Mutating a nanobody against a PTS transporter subunit IIA

The target is the PTS lactose/cellobiose transporter subunit IIA from Anaerococcus.

Target sequence: MNNLEEICMQLITFAGSAKSSYIEAMTQARYGELDRARDLISKGKDAYSKCHEIHQQMFTENFNLDESMKTILLVHAEDQMMASETICILAEEIIKSYERIINLENKGES

Starting nanobody, numbered sequentially along the chain: DVQLVESGGGVVQPGGSLRLSCVASGYTSDILVMGWYRQAPGKEREKVAHIFSSGSTNYADSAKGRFTISRDESKNTVYLQMNSLRPEDTAAYYCRAEVSRGGRDYWGQGTLVTVSS

Computed backbone of the complex, before any changes:
């Protein structure tokens, strides 16, 4: 079953899962867990790739968009996908920053 | 705002066990990390254990192998199981929550643990 509402809910779910992984990656990095942070980035990217697959199905399907609520849901799903993508970029930069901070702290200890 | 209430502290003999509880209430959906800190008289507050929203845990070296952090299914109550307690574990134990919104930290009032003969 591939109605537009179900597809949009799947997009929101997978984008949300990716976003949650990216946010925890930054938190783990702040606690010094850089390897866990990198694993969480990878997990988030796996979830986002599911978003990408499902999103591609929209271009091969003919959907009825004459209902205002379905249009609003589609816009919301696209917004969540873009937000997740943006957060991934920022999370990777933050992790690089914490790596430098930890290296500086280790030099101060020695 | 988030409110944290600790319980389970008390007096115990060396080698004994205690289980601390921390109940979070209020606006708890944004909590990223909950955990325990402790402060012995005359010492700085130090990390004991943390649990992340994913369920991952992190322990200070002094806690590894003796203490276990966990949470209930609601994720609003966090536990610290303290085994093989030693006199140097005597301290006030504080619950802490970090939230995503505004970068705010919330602290409980603390619960006293005393390990003595």

Nothing was tested at the bench, so all structures and binding effects here are computed predictions.

The first mutant combined F52L and S53F in the nanobody's CDR2. Phe52 had rested against the target's Thr27, Gln28 and Tyr31, while Ser53 hydrogen-bonded to its Glu24. Predicted binding was far weaker than for the starting design, with no reliable binding position. Losing both a broad ring and a hydrogen-bond donor could explain that.

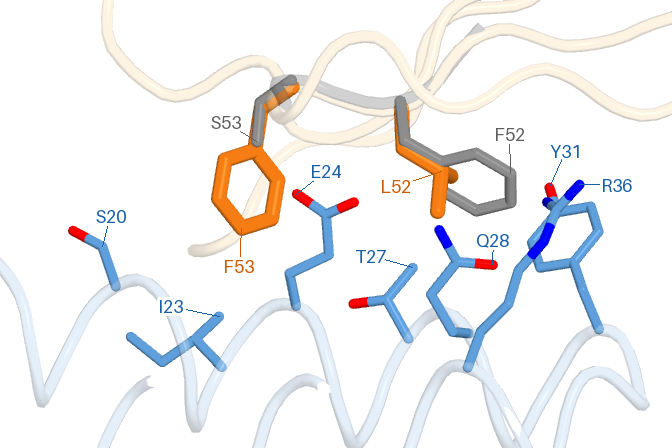
F52L and S53F overlaid on the earlier pose near target Glu24, Thr27, Gln28 and Tyr31, with old side chains gray, new ones orange and target residues blue. Here and below, any dashes link polar atoms that lie close in one sampled model; a bond that most other predictions lack is treated as absent in the text.

Next came V33I, S53I and D105E. Val33 in CDR1 had leaned on target Tyr31, Ser53 bonded to target Glu24, and Asp105 in CDR3 had no consistent partner. The predicted effect was strongly negative, and the complex was left uncertain. Isoleucine cannot replace serine's hydrogen bond, though crowding at position 33 may also have mattered.

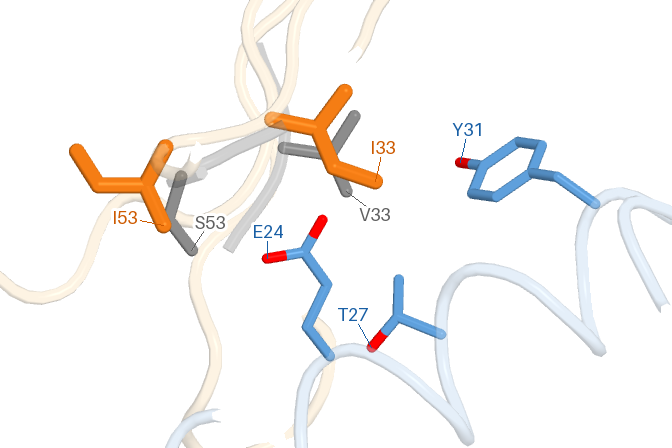
V33I and S53I with target Glu24, Thr27 and Tyr31.

N58T and E98A changed two polar residues. Asn58 in CDR2 had hydrogen-bonded to target Glu33; Glu98 in CDR3 formed a salt bridge with target Arg30 and both bonded to and lay against Tyr31. The modelled interface deteriorated badly, leaving no dependable contacts to inspect. Both replacements are shorter and may have fallen short of those partners.

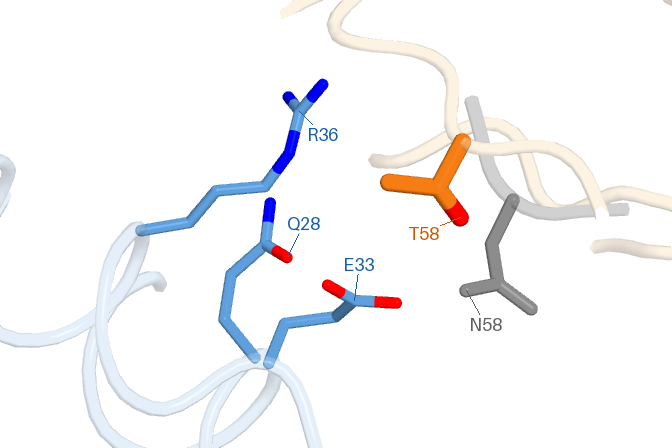
N58T with target Gln28, Glu33 and Arg36.

H50L and F52V replaced two CDR2 rings that had both touched target Tyr31, with Phe52 also covering Thr27 and Gln28. Predicted affinity decreased sharply and the nanobody could not be placed reliably. Branched side chains probably cover this helix face less well than flat rings.

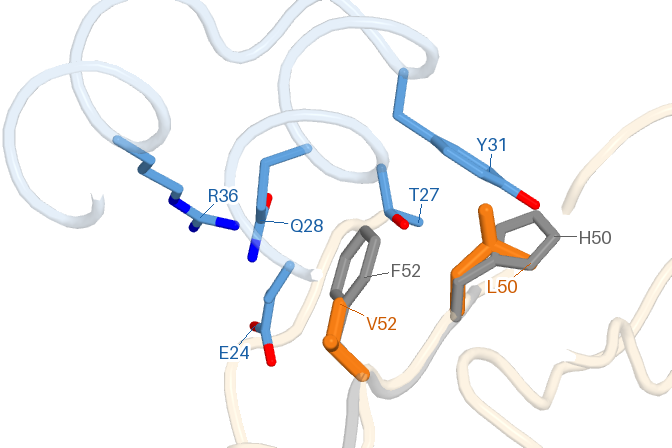
H50L and F52V overlaid on the earlier pose near target Thr27, Gln28 and Tyr31.

F52L was then paired with S53D, again altering the ring on target Thr27, Gln28 and Tyr31 and the serine bonded to Glu24. Predicted binding came out much weaker, without a trustworthy pose. Besides the missing ring, an aspartate beside the target's glutamate would be expected to repel it.

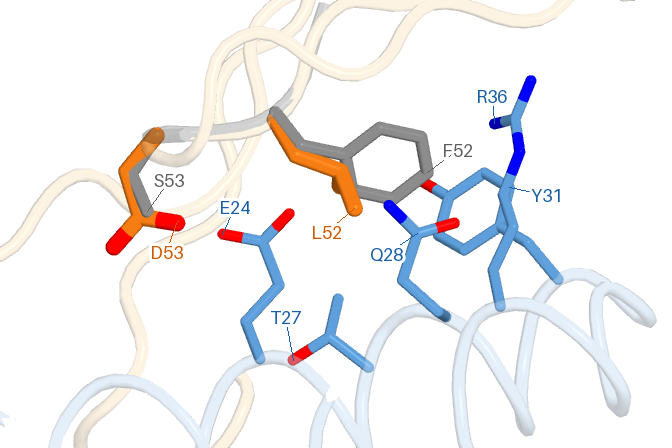
F52L and S53D overlaid on the earlier pose near target Glu24, Thr27, Gln28 and Tyr31.

The next mutant carried S53H and R101V. Ser53 had its bond to target Glu24, whereas Arg101 in CDR3 made no lasting contact. Predicted binding was stronger, and this became the current lead. His53 only grazed Glu24, and Val101 brushed the target's Ile23 and Met26. A small nonpolar residue may suit that greasy patch better than arginine, but such light contacts do not fully explain the gain, and neither mutation was tested alone.

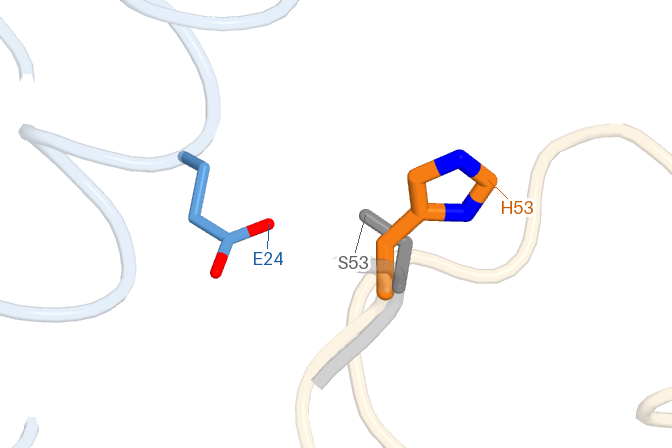
S53H with target Glu24.

On that background, F52L and E98I changed the ring over target Thr27, Gln28 and Tyr31 and the glutamate engaging Arg30 and Tyr31. Against the current lead, the predicted effect was heavily negative. No convincing complex emerged, perhaps because two supports for the target's tyrosine were disturbed together.

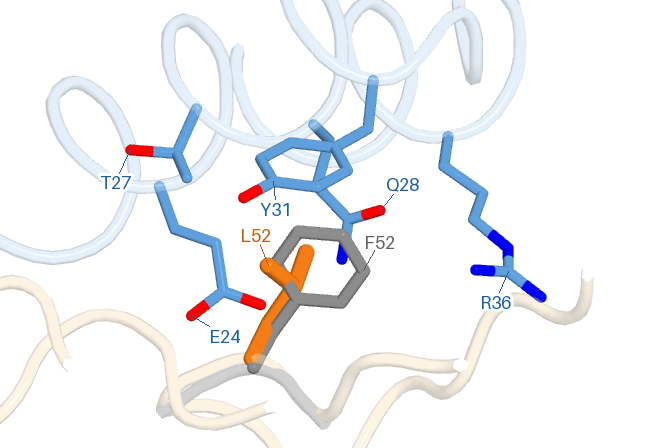
F52L overlaid on the earlier pose near target Thr27, Gln28 and Tyr31.

S54D, T57S and E98R followed. In CDR2, Ser54 had held target Glu24 through side-chain and backbone hydrogen bonds, and Thr57 made a backbone bond to target Arg36; Glu98 paired with target Arg30. Predicted affinity decreased steeply, with the binding position unresolved. Charge repulsion is a plausible cause, since an acid would now face Glu24 and a base would face Arg30.

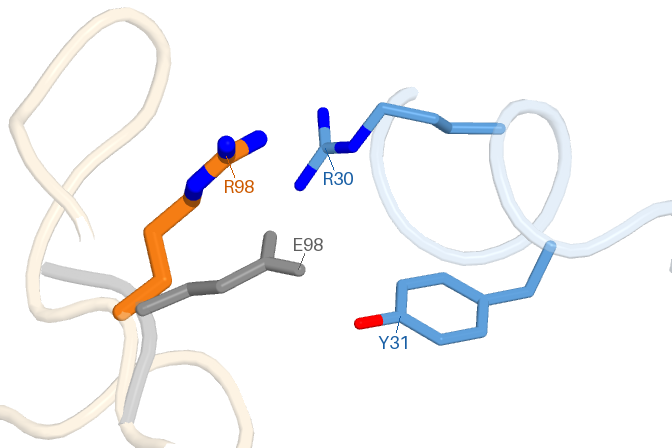
E98R overlaid on the earlier pose near target Arg30 and Tyr31.

F52V came with S56D. Phe52 still lay across target Thr27, Gln28 and Tyr31, and Ser56 in CDR2 hydrogen-bonded to Gln28. The modelled interface deteriorated severely and had no well-defined arrangement. Valine offers far less surface than phenylalanine, and the aspartate may have brought unwelcome charge near target Glu24.

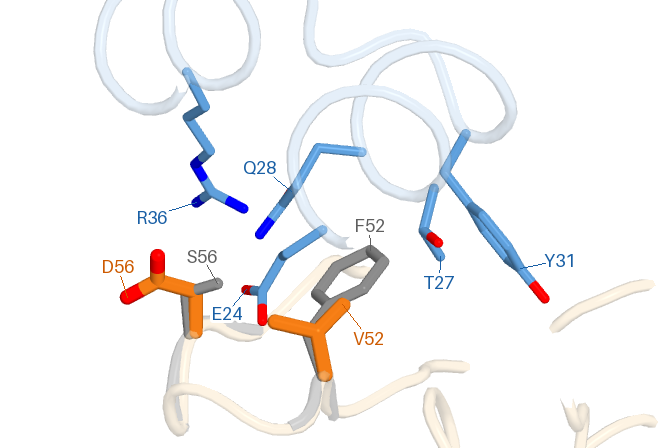
F52V and S56D overlaid on the earlier pose near target Glu24, Thr27, Gln28 and Tyr31.

Another mutant combined H53I, S54T and T57K. His53 had lightly touched target Glu24, Ser54 bonded to it, and Thr57 made its backbone bond to target Arg36. The result was far weaker predicted binding and no credible pose. Isoleucine has nothing polar to offer the glutamate, and lysine could be repelled by the arginine.

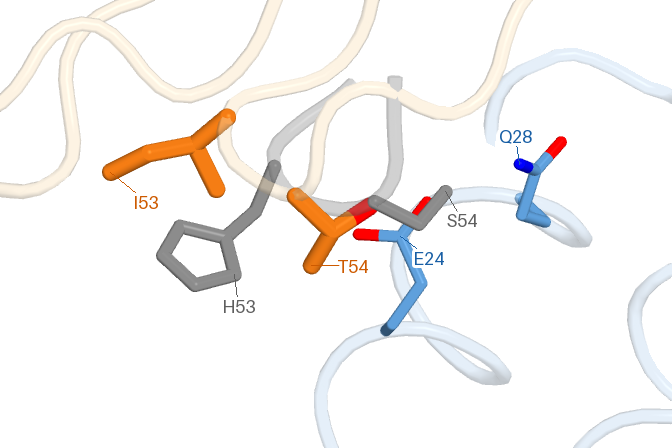
H53I and S54T with target Glu24 and Gln28.

S54T was next combined with R96Q and E98L. Ser54 had bonded to target Glu24, Arg96 in CDR3 just reached target Tyr31, and Glu98 engaged both Arg30 and Tyr31. Predicted affinity increased, making this the current lead, with S53H and R101V retained. Thr54 kept a hydrogen bond to Glu24 and also nestled against it, Gln96 hydrogen-bonded to Tyr31, and Leu98 lay against Arg30 and Tyr31.

Elsewhere, the nanobody's Leu32 gained contact with target Thr27, its Phe52 reached Glu24, and its framework Lys47 formed a salt bridge with Glu33, which Asn58 released. The salt bridge from position 98 was therefore dispensable in this combination. Leucine may fit the tyrosine ring and the arginine's nonpolar stem while glutamine takes over the hydrogen bond, but the credit cannot be divided among the mutations.

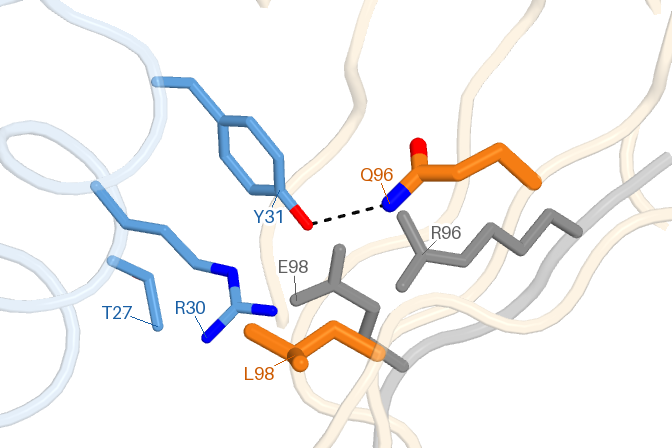
R96Q and E98L with target Thr27, Arg30 and Tyr31.

N58K, L98V and G102S were made on this lead. Asn58 now bonded to target Gln28 and Arg36, Leu98 covered target Arg30 and Tyr31, and Gly102 in CDR3 skimmed Arg30. The predicted effect was markedly negative, with no reliable placement. Lysine would put positive charge beside Arg36, and valine may lack leucine's reach.

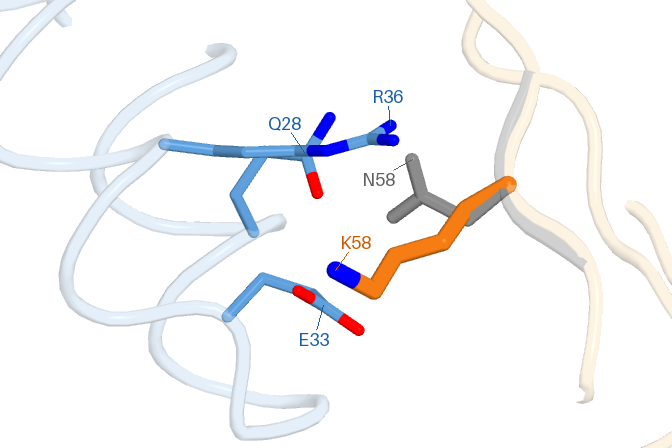
N58K overlaid on the earlier pose near target Gln28, Glu33 and Arg36.

Then came H53S, L98E and G103A. In the current lead, His53 hydrogen-bonded to target Ser20 and rested on Ile23 and Glu24, Leu98 sat on target Arg30 and Tyr31, and Gly103 in CDR3 made a backbone bond to Arg30. Predicted binding became much weaker and the pose uncertain. Serine probably cannot span histidine's contacts, glutamate is less suited to nonpolar packing, and alanine might restrict the loop.

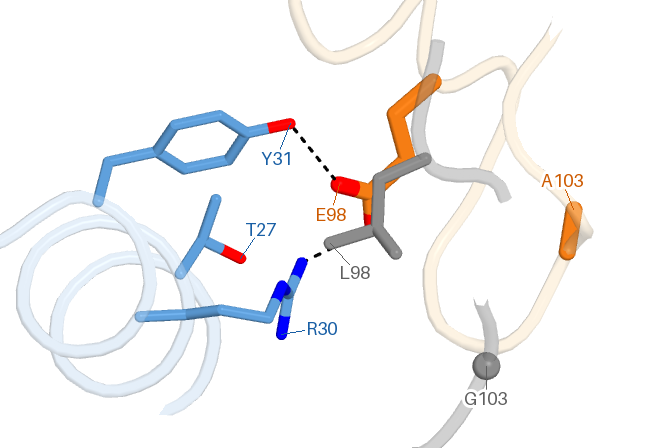
L98E and G103A with target Thr27, Arg30 and Tyr31.

H53S and L98E were also tried without the glycine mutation, replacing only the histidine on target Ser20, Ile23 and Glu24 and the leucine on Arg30 and Tyr31. Here too the modelled interface deteriorated greatly, with no dependable pose, so G103A was not needed for the loss. Both mutations restored starting residues, which suggests that the reshaped interface had come to rely on His53, Leu98 or both.

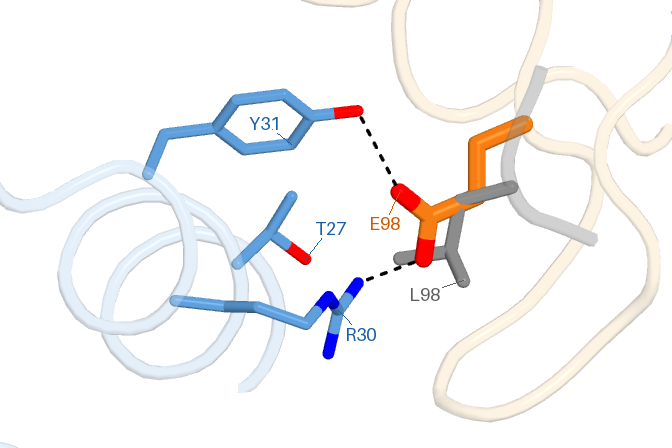
L98E with target Thr27, Arg30 and Tyr31.

F52L, S56T and G102S altered the ring now lying on target Glu24, Thr27 and Gln28, the serine now bonded to Glu24, and the glycine skirting Arg30. There was a large decrease in predicted affinity, and the complex was poorly defined. Every mutant lacking Phe52 had fared this way, pointing to a need for the ring, although each carried other mutations too.

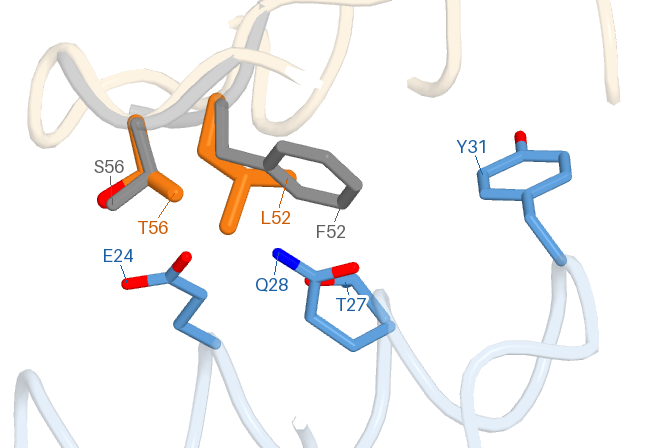
F52L and S56T overlaid on the earlier pose near target Glu24, Thr27, Gln28 and Tyr31.

L98F, V101L and G103L enlarged three CDR3 residues. Leu98 had packed against target Arg30 and Tyr31, Val101 against Met26, and Gly103 bonded to Arg30 through its backbone. Predicted binding was far weaker, with no settled position. The added bulk may have crowded the helix or bent the loop away.

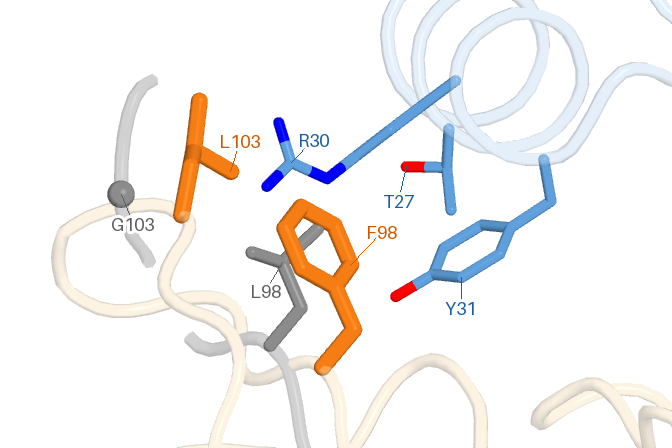
L98F and G103L with target Thr27, Arg30 and Tyr31.

V33H, N58S and G103F touched all three CDRs. Val33 had sat against target Thr27 and Tyr31, Asn58 bonded to Gln28 and Arg36, and Gly103 held Arg30 by its backbone. The predicted effect was strongly negative, and no contacts could be trusted. Rings may not fit at positions 33 and 103, and serine may be too short to replace asparagine.

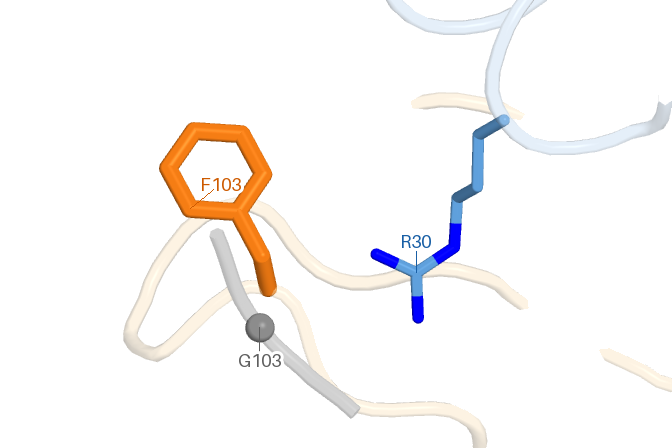
G103F overlaid on the earlier pose near target Arg30.

The best design overall carried S53H, S54T, R96Q, E98L and R101V. Its predicted binding was far stronger than that of the starting nanobody, though confidence in its interface was only moderate.

Final sequence: DVQLVESGGGVVQPGGSLRLSCVASGYTSDILVMGWYRQAPGKEREKVAHIFHTGSTNYADSAKGRFTISRDESKNTVYLQMNSLRPEDTAAYYCQALVSVGGRDYWGQGTLVTVSS

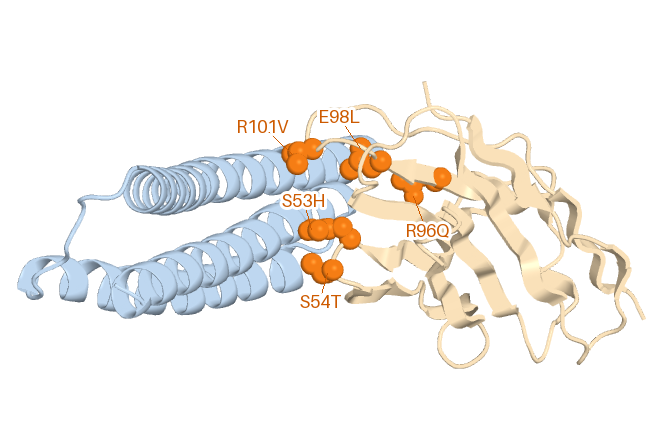
The final complex, with the target pale blue, the nanobody pale orange and side chains that differ from the start as orange spheres.

For this target, the predictions favor close-fitting nonpolar contact along the helix from Ser20 to Tyr31, edged with hydrogen bonds. The nanobody's Phe52 supplies a ring over target Glu24, Thr27 and Gln28, while its Val33, His50 and Leu98 surround target Tyr31. Its Leu32 meets target Ile23 and Thr27, and its Val101 meets Met26. At position 98, leucine's particular shape seems to count, since mutants with alanine, valine, isoleucine or phenylalanine all did poorly, albeit with other mutations present.

On the polar side, they favor His53 reaching target Ser20, small hydroxyl side chains at 54 and 56 for target Glu24, and Gln96 for target Tyr31. The nanobody's Thr57 backbone and Asn58 hold target Arg36, its Lys47 pairs with target Glu33, and its Gly103 backbone and Asp105 secure target Arg30, with Asp105 also touching Tyr31. The predictions argue against shrinking Phe52, adding acids near target Glu24, placing bases near target Arg30 or Arg36, and replacing the CDR3 glycines at 102 and 103. Because mutations always came in groups, these preferences remain inferences.